# Reading an Antibody Interface on a YlxR Domain

## The target and its site

The target is a YlxR domain-containing protein from Clostridia; the sequence shown may be only one domain of it.

Target sequence: MSQKKSSDNFKKPMRRCIGCMESKPKDELVRIAYYEGDLTVDASGRAKGRGVYLCRNAECMELAQKKNALQRNFKTNFDKETINRIFEELRHVE

The binder is an antibody Fv, a VH paired with a VL, and residues are numbered sequentially along each chain.

Starting binder, VH and VL: VH: QVQLQESGPGLVKPSETLSLTCTVSGYSISDDEEYGWIRQPPGKGLEWIGSIIHVEFTGYNPSLKTRVTISVDTSKNQFSLKLSSVTAADTAVYYCARRGEVLDPDGKPTGVAFDIWGQGTMVTVSS VL: QSALTQPPSASGSPGQSVTISCTGTSSNIGRSYSISWYQQHPGKAPKLMIYEVSKRPSGVPDRFSGSKSGNTASLTVSGLQAEDEADYYCSSPASFLVRVFGGGTKLTVL

In silico complex, binder last:
Amino acid sequence: MSQKKSSDNFKKPMRRCIGCMESKPKDELVRIAYYEGDLTVDASGRAKGRGVYLCRNAECMELAQKKNALQRNFKTNFDKETINRIFEELRHVE
Amino acid sequence: QVQLQESGPGLVKPSETLSLTCTVSGYSISDDEEYGWIRQPPGKGLEWIGSIIHVEFTGYNPSLKTRVTISVDTSKNQFSLKLSSVTAADTAVYYCARRGEVLDPDGKPTGVAFDIWGQGTMVTVSS
Amino acid sequence: QSALTQPPSASGSPGQSVTISCTGTSSNIGRSYSISWYQQHPGKAPKLMIYEVSKRPSGVPDRFSGSKSGNTASLTVSGLQAEDEADYYCSSPASFLVRVFGGGTKLTVL
């Protein structure tokens, strides 16, 4: 959290992690975007489409994968290879 | 309407295993909801024991972790608590609760909290 | 391991306002928005009064409000009424699938 002298110490944009379901500041989460059939790990926050968010830790990633959180949130039956690729990508995000 | 009800023996002998069951009614146990156990010794505060999500992901209070097991029986729509090697210090009212999505007046999910609680069951550890 | 610190007691006269604090750390209260408050009357199960720092579930009067600043969450009960006499607990996530409650505050209406 960047602390500055201004009064900007109030509400930050908050999103819910699709793994653990906790609300956290958006900048502490990784966005996964879905657009025109493609899932993207969205490091910049600029990828087109609807986004869901996930904590940057292994426990939340494992939970989200096992509970099919991406499929549930996007209401789409992604193939296993696509899901595995996304979660492997997520595990290497800093 | 979702309801939770604790059941189990009210008296447990020292060194034995305390075993409680929470029956969920009005809805099937949800993969996306957290189900937890919270206890309250007489005259004292609430103590979170542990929770389970998606039948297999558990979190436990570090002070109790070595003695606690929480599990789900989806065929009975129940989740359970086992606390081993009990002592008099484990005498308390035991609550089961759901930590779920809370809806705003428009029916939209806007956060999570322990929104549904059982009535509580008193468990006394005594010879 | 973090604990949430609440004053053991608070009091006010009917019609007044009382604020109950809940102080944690940067790793629980400071980083979480999933902060909730529970009211418990003697012999009863806790009841959710505030969630997501400041939101009220349906059926909770608007004289109950919540806020957070830094590592401290606060519950304010305005327009105190006799039925507000109860124990109040805060709660926060602490780490993955780990939850903590505050020690509780006994609110007395004088």
């Amino acid at each position: 959290m960047s602390q500055k002298k201004s009064s900007d110490n109030f509400k930050k944009p908050m999103r819910r992690c699709i793994g653990c379901m906790e609300s956290k500041p958006k900048d502490e989460l990784v966005r996964i975007a879905y657009y025109e059939g493609d899932l993207t790990v969205d490091a910049s926050g600029r990828a087109k489409g609807r986004g869901v968010y996930l904590c940057r830790n292994a426990e939340c990633m494992e939970l989200a994968q096992k509970k099919n959180a991406l499929q549930r949130n996007f209401k789409t039956n992604f193939d296993k290879e696509t899901i595995n690729r996304i979660f492997e990508e997520l595990r290497h995000v800093e | 309407q979702v309801q939770l009800q604790e059941s189990g023996p009210g008296l447990v002998k020292p060194s034995e295993t305390l075993s409680l069951t929470c029956t969920v009614s009005g809805y099937s146990i949800s993969d996306d909801e957290e189900y937890g156990w919270i206890r309250q010794p007489p005259g004292k505060g609430l103590e979170w024991i542990g929770s389970i999500i998606h039948v297999e992901f558990t979190g436990y209070n570090p002070s109790l972790k070595t003695r606690v097991t929480i599990s789900v029986d989806t065929s009975k729509n129940q989740f359970s608590l086992k606390l081993s090697s009990v002592t008099a210090a484990d005498t308390a009212v035991y609550y089961c609760a759901r930590r779920g999505e809370v809806l705003d007046p428009d029916g939209k999910p806007t956060g999570v909290a322990f929104d549904i609680w059982g009535q509580g069951t008193m468990v006394t550890v005594s010879s | 391991q973090s604990a949430l610190t609440q004053p053991p007691s608070a009091s006010g006269s009917p019609g007044q306002s009382v604020t109950i604090s809940c102080t944690g750390t940067s790793s629980n209260i400071g980083r979480s928005y999933s902060i909730s408050w529970y009211q418990q009357h003697p012999g009863k199960a806790p009841k959710l009064m505030i969630y997501e720092v400041s939101k009220r579930p349906s059926g909770v009067p608007d004289r109950f409000s919540g806020s957070k600043s830094g590592n401290t969450a606060s519950l304010t009960v305005s327009g105190l009424q006799a039925e507000d006499e109860a124990d109040y607990y805060c709660s926060s996530p602490a780490s993955f699938l780990v939850r903590v409650f505050g020690g509780g505050t006994k609110l007395t209406v004088l």

No laboratory measurement stands behind this example: the structures and the effects on binding alike are computed.

The target offers three kinds of surface. One is basic, formed by K66, K67 and R72. Beside it lies a more hydrophobic stretch, L63 and C60, flanked by the acids E59 and E62. The third centers on E22, with S23, K24 and P25 next in sequence and M14, R16 and M21 nearby. In the starting model, VH CDR1 and CDR2 face the basic surface, VL F96 covers the hydrophobic stretch, and both chains reach E22. Each mutant below is compared with the incumbent, the best design so far.

## The basic surface and E22

The first mutant carries the swap VH H54→Y. In the incumbent, H54 hydrogen-bonds to the backbone of target K66 and lies against K66 and K67. The affinity conferred by H54→Y is predicted to equal that of the incumbent, which stays in place. Y54 now rests on K67 and R72, and the pose shifts: VH I53 leaves L63 and VH E56 gives up its salt bridge with K66, while VH F57 reaches K67 and VL L97 reaches L63. Gains and losses probably offset each other.

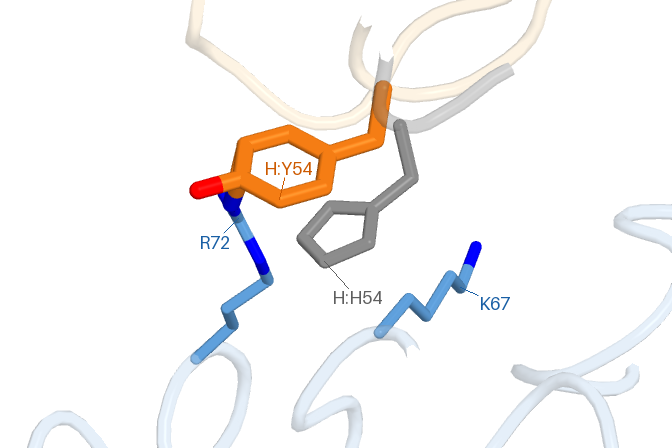
Close-up of VH H54→Y near target K67 and R72 (blue), with the old side chain in gray, the new one in orange, and the old binder laid onto the new pose. In every panel, a dashed line is a polar contact in that particular model; a bond that most other predictions lack is treated as absent in the text.

The next mutant combines VH R99→H with VL S34→R. VH R99 forms a salt bridge with target E22; VL S34 hydrogen-bonds to E22 and to the backbone of S23. For complex formation with the target, the predicted consequence of this pair is a large loss, and the incumbent stays. The model cannot place the mutant reliably, so no new contacts can be read. Histidine is a weaker partner for an acid than arginine, and arginine is far bulkier than serine, but the pair does not show which swap does the harm.

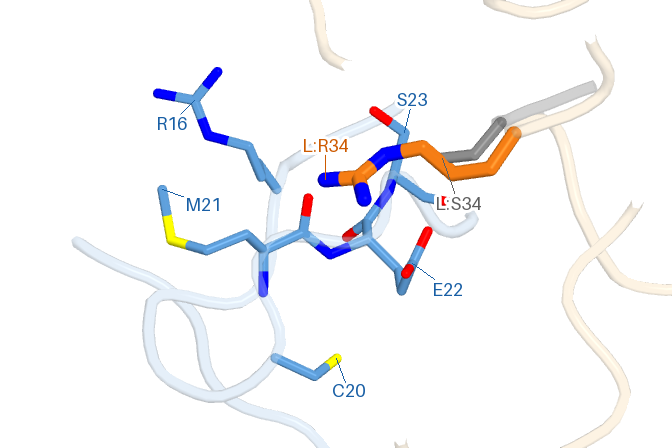
Close-up of VL S34→R near target R16, C20, M21, E22 and S23, with the variant laid onto the earlier design's pose.

VL R99→Q tests the other arginine at E22, where VL R99 also forms a salt bridge. The modelled grip of the R99→Q variant on the target neither tightens nor loosens, and the incumbent is kept. Q99 makes only marginal contact with E22, and VH H54 no longer lies against K66. Neutral glutamine cannot replace the salt bridge, so this charge appears dispensable, perhaps because VH R99 still pairs with E22.

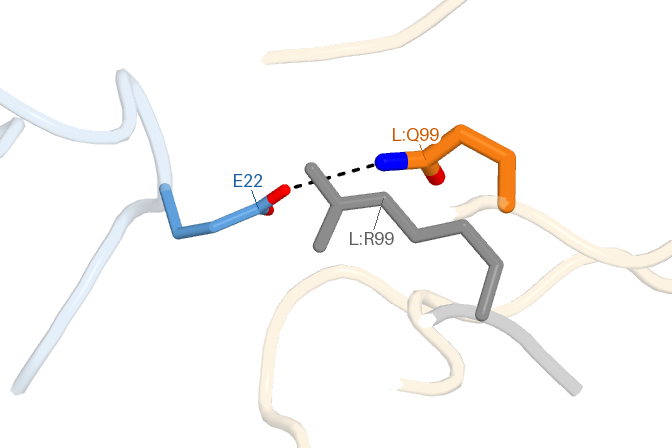
Close-up of VL R99→Q near target E22.

## The L63 stretch and its basic neighbors

The swap here is VL F96→I. F96 packs against target E59, C60 and L63. F96→I, predicted call: no difference, so the incumbent stands. I96 keeps E59 and L63 and exchanges C60 for C20. The pose shifts, and several VH contacts rearrange: D32 loses its salt bridge with R72, I53 leaves L63, and H54 moves from K66 to R72, while F57 gains K67 and V112 gains R16. Isoleucine is still a sizeable nonpolar side chain, which may be enough here.

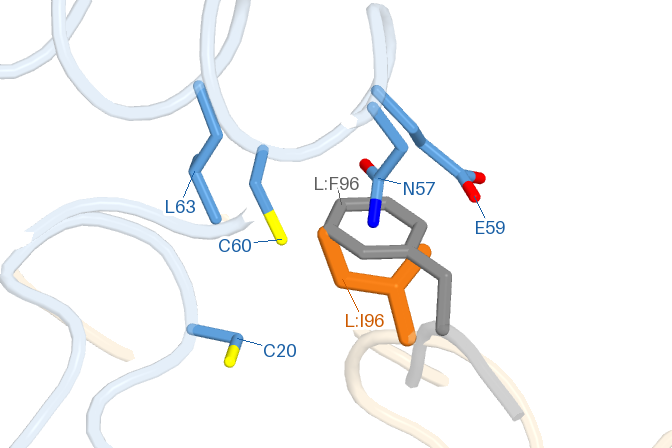
Close-up of VL F96→I near target C20, N57, E59, C60 and L63.

The following mutant pairs VH H54→Y with VL S34→V. As before, H54 engages K66 and K67, and S34 hydrogen-bonds to E22 and to the backbone of S23. H54→Y/S34→V in the binder is expected to lower affinity for the target, and the incumbent remains. Y54 again sits on K67 and R72, V34 touches only S23, and VH E56 again loses K66. Since H54→Y alone makes no predicted difference, suspicion falls on S34→V, whose nonpolar side chain cannot hydrogen-bond, or on the combination.

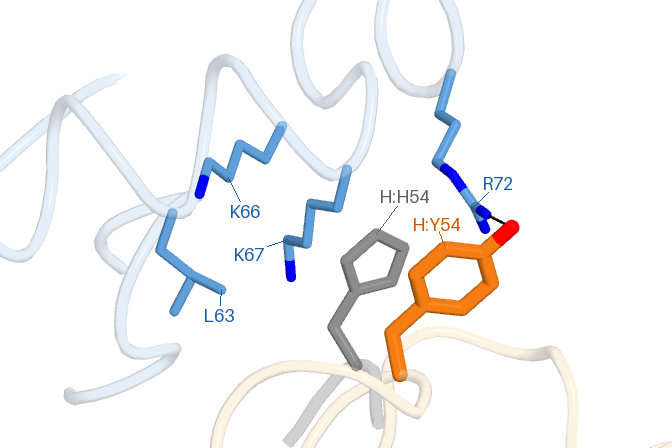
Close-up of VH H54→Y near target L63, K66, K67 and R72.

Next come VH H54→E and VL R31→K. H54 has the contacts already described, and R31 forms a salt bridge with target E28. Following H54→E/R31→K, the target is predicted to be bound as well as by the incumbent, which is retained. E54 forms salt bridges with K67 and R72, as an acid facing basic residues can. K31 finds no lasting partner, though VL Y33 now hydrogen-bonds to E28. VH I53 loses L63 and VH E56 loses K66, which may cancel what E54 gains.

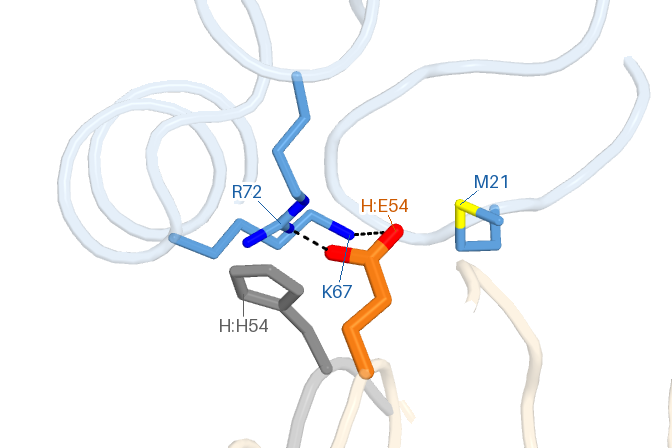
Close-up of VH H54→E near target M21, K67 and R72, with the old binder laid onto the new pose.

## The corner of E22 and K24

This mutant joins VH T110→D to VL P93→K. T110 has no steady contact with the target, while P93 lies against E22. The affinity conferred by T110→D/P93→K is predicted to exceed that of the incumbent, so both swaps are carried forward. D110 only grazes R16. K93 stays against E22 but brings its positive charge close to that of K24, and VL S34 loses its hydrogen bond to the backbone of S23. These contacts do not explain the gain, and the pair does not show which swap supplies it.

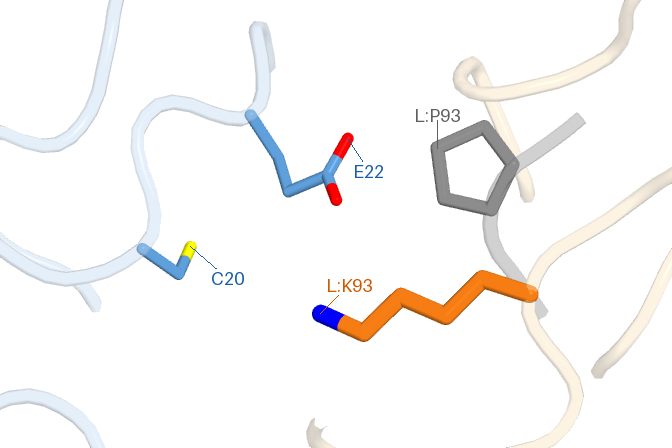
Close-up of VL P93→K near target C20 and E22.

VL K93→N then revisits one of those positions. K93 lies against E22 with K24's like charge nearby. For complex formation with the target, the predicted consequence of K93→N is no difference, and the incumbent keeps K93. N93 hydrogen-bonds to E22 and is free of the like-charge clash. Meanwhile VH H54 exchanges its K66 contacts for a hydrogen bond to R72, and VH E56 loses its salt bridge with K66. The local benefit may be spent on those losses.

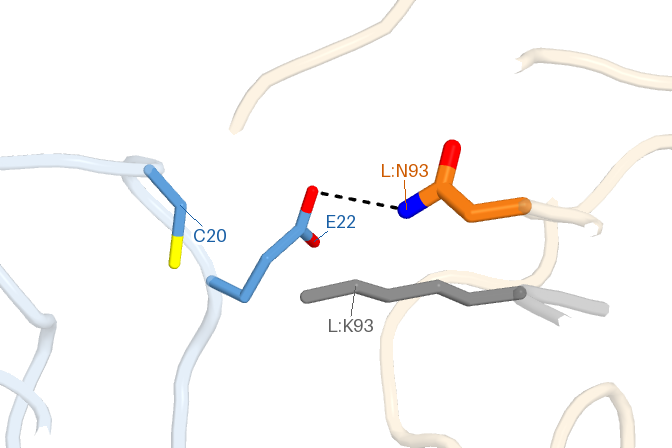
Close-up of VL K93→N near target C20 and E22.

VL S34→I replaces a serine that now hydrogen-bonds only to E22. The predicted grip of the S34→I variant neither tightens nor loosens, and the incumbent stays. I34 packs against E22 in place of the hydrogen bond. The pose shifts, VH I53 leaves L63, and VH H54 loses K66. The hydrogen bond therefore seems replaceable in this background, perhaps by nonpolar contact.

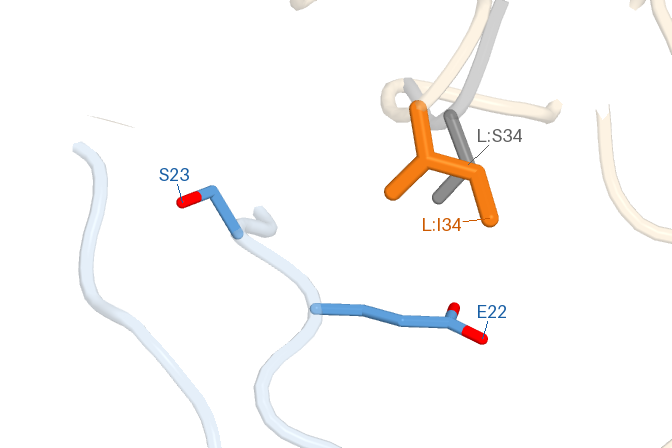
Close-up of VL S34→I near target E22 and S23.

## VH CDR1 at K67 and R72

The swap is VH D31→P. In the incumbent, D31 makes only slight contact with target K67 and R72. D31→P, predicted call: better, and P31 is carried forward. P31 packs against both K67 and R72, and neighboring VH D32 now also touches M21, although VL K93 loses its packing on E22. The fuller contact of a nonpolar side chain probably outweighs the loss of an acid here, especially as D32 still supplies negative charge.

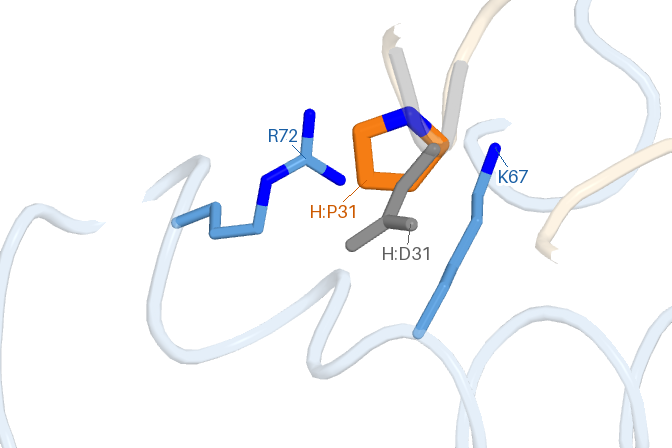
Close-up of VH D31→P near target K67 and R72.

## VL CDR1 at M14, P25 and E22

The next mutant carries VL Y33→F and VL F96→W. Y33 packs against target M14 and P25; F96 packs against E59, C60 and L63. Y33→F/F96→W in the binder is expected to leave affinity for the target intact, and the incumbent stays. Both new residues keep exactly the contacts of the old ones. Each swap preserves an aromatic ring, which probably matters more than the hydroxyl that Y33 loses.

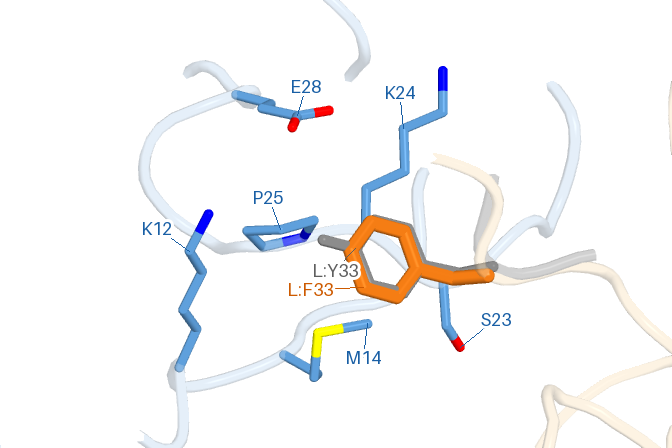
Close-up of VL Y33→F near target K12, M14, S23, K24, P25 and E28.

VL Y33→L changes the same position alone. Y33 again covers M14 and P25. Following Y33→L, the target is predicted to be bound far worse than by the incumbent, which is kept. L33 holds M14 but loses P25. Leucine is nonpolar but smaller and not aromatic, so the missing ring is the likely cause.

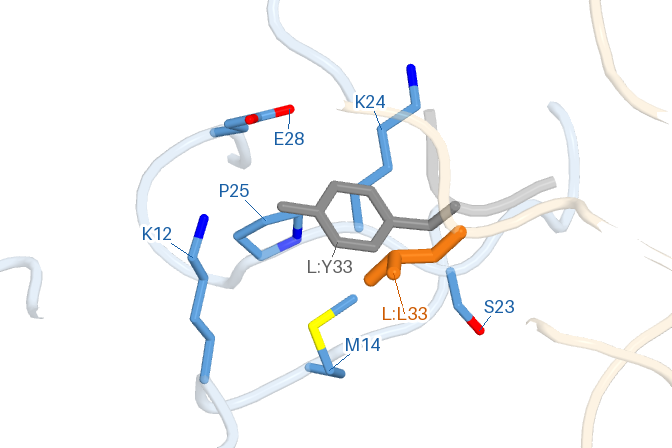
Close-up of VL Y33→L near target K12, M14, S23, K24, P25 and E28.

VL S34→K returns to the serine that hydrogen-bonds to E22. The affinity conferred by S34→K is predicted to trail that of the incumbent by a wide margin, and the incumbent stays. The model finds no dependable placement, so the new contacts are unknown. A lysine might be expected to welcome E22, but two arginines already serve that acid and K24 lies close by; a long, charged side chain is probably one too many.

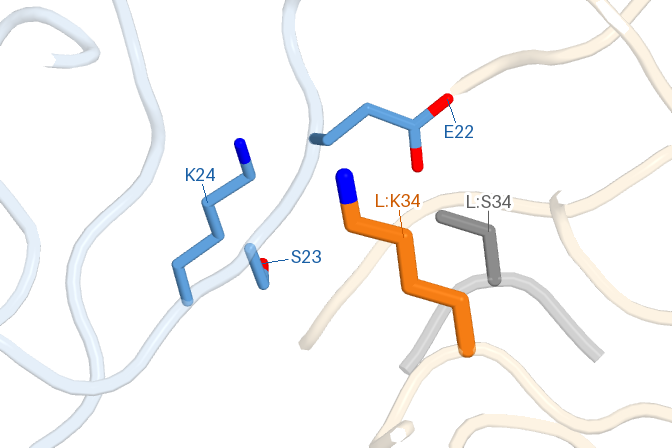
Close-up of VL S34→K near target E22, S23 and K24.

## Both chains around E22 and L63

One mutant combines VH S30→D with VH R99→G. S30 has no steady target contact, whereas VH R99 holds its salt bridge with E22. For complex formation with the target, the predicted consequence of S30→D/R99→G is a large loss, and the incumbent remains. Again the complex cannot be modelled with confidence. Glycine has no side chain to pair with E22, which makes R99→G the natural suspect, but S30→D is not tested separately.

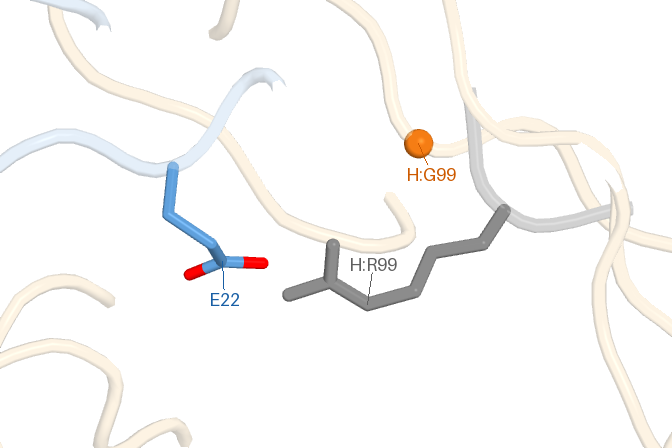
Close-up of VH R99→G near target E22.

Another joins VH P31→W to VH D110→E. P31 packs against K67 and R72, and D110 grazes R16. The modelled grip of the P31→W/D110→E variant neither tightens nor loosens, so the incumbent keeps P31 and D110. W31 spreads over L63, K66 and K67, E110 merely grazes S23, and VL K93 forms a salt bridge with E22. Against that, the shifted pose brings VH E56 close to the like charge of E62. Tryptophan, also nonpolar, seems an adequate stand-in for proline.

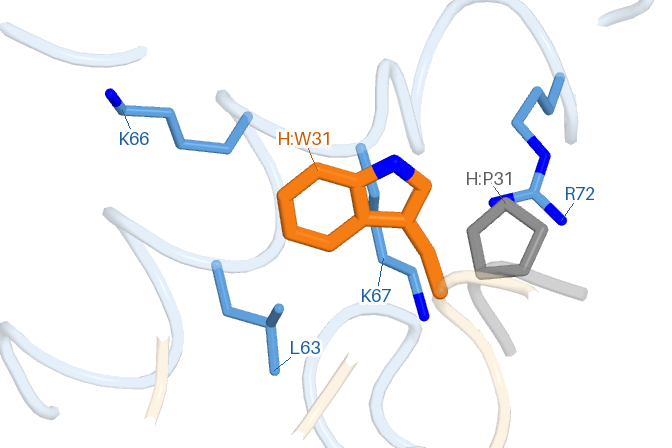
Close-up of VH P31→W near target L63, K66, K67 and R72.

A further mutant carries VL S34→L and VL F96→V. S34 hydrogen-bonds to E22, and F96 packs against E59, C60 and L63. S34→L/F96→V, predicted call: far worse, and the incumbent stands. L34 packs on E22, but V96 keeps only E59. VH P31 loses K67, D32 loses M21 and F57 loses E62, despite a new salt bridge between VL K93 and E22. Valine is probably too small to cover the hydrophobic stretch, though the part played by S34→L cannot be separated.

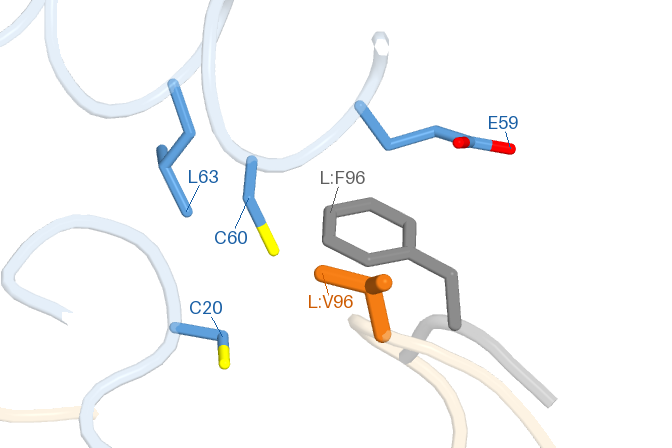
Close-up of VL F96→V near target C20, E59, C60 and L63.

## The best design and what this target wants

The best design carries three swaps, VH D31→P and T110→D with VL P93→K, and is predicted to bind far better than the starting binder.

Best design, VH and VL: VH: QVQLQESGPGLVKPSETLSLTCTVSGYSISPDEEYGWIRQPPGKGLEWIGSIIHVEFTGYNPSLKTRVTISVDTSKNQFSLKLSSVTAADTAVYYCARRGEVLDPDGKPDGVAFDIWGQGTMVTVSS VL: QSALTQPPSASGSPGQSVTISCTGTSSNIGRSYSISWYQQHPGKAPKLMIYEVSKRPSGVPDRFSGSKSGNTASLTVSGLQAEDEADYYCSSKASFLVRVFGGGTKLTVL

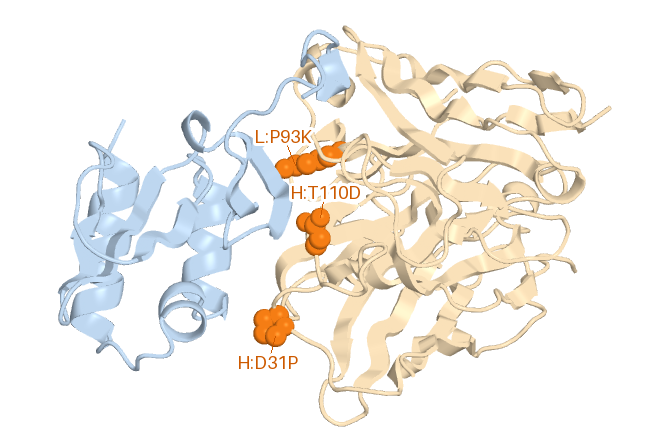
The whole complex, target in pale blue and binder in pale orange, with the side chains that differ from the start shown as orange spheres.

The predictions favor a binder that meets each surface with its own chemistry. At K67 and R72, they favor a nonpolar residue at VH 31, with proline the best seen, beside the acid D32, which forms salt bridges with both. VH 54 is tolerant: histidine, tyrosine and, alongside another swap, glutamate score alike in prediction.

Around L63, VL 96 should be large and nonpolar. Phenylalanine and isoleucine serve, as does tryptophan in a paired mutant; valine is suspect, though tested only in company. VL 33 needs an aromatic ring over M14 and P25, and leucine there is costly.

At E22, VH R99 is best kept, although both mutants that replace it carry a second swap. VL R99 looks dispensable. VL 34 should avoid lysine and probably arginine; serine is safe, isoleucine is tolerated, and valine and leucine remain doubtful because they were never tried alone. VL 93 accepts lysine or asparagine. Whether D110 or K93 brings their shared gain remains open.

The broader lesson is that an opposite charge on the target does not by itself justify adding a charge to the binder. The neighbors, and the room available, matter too.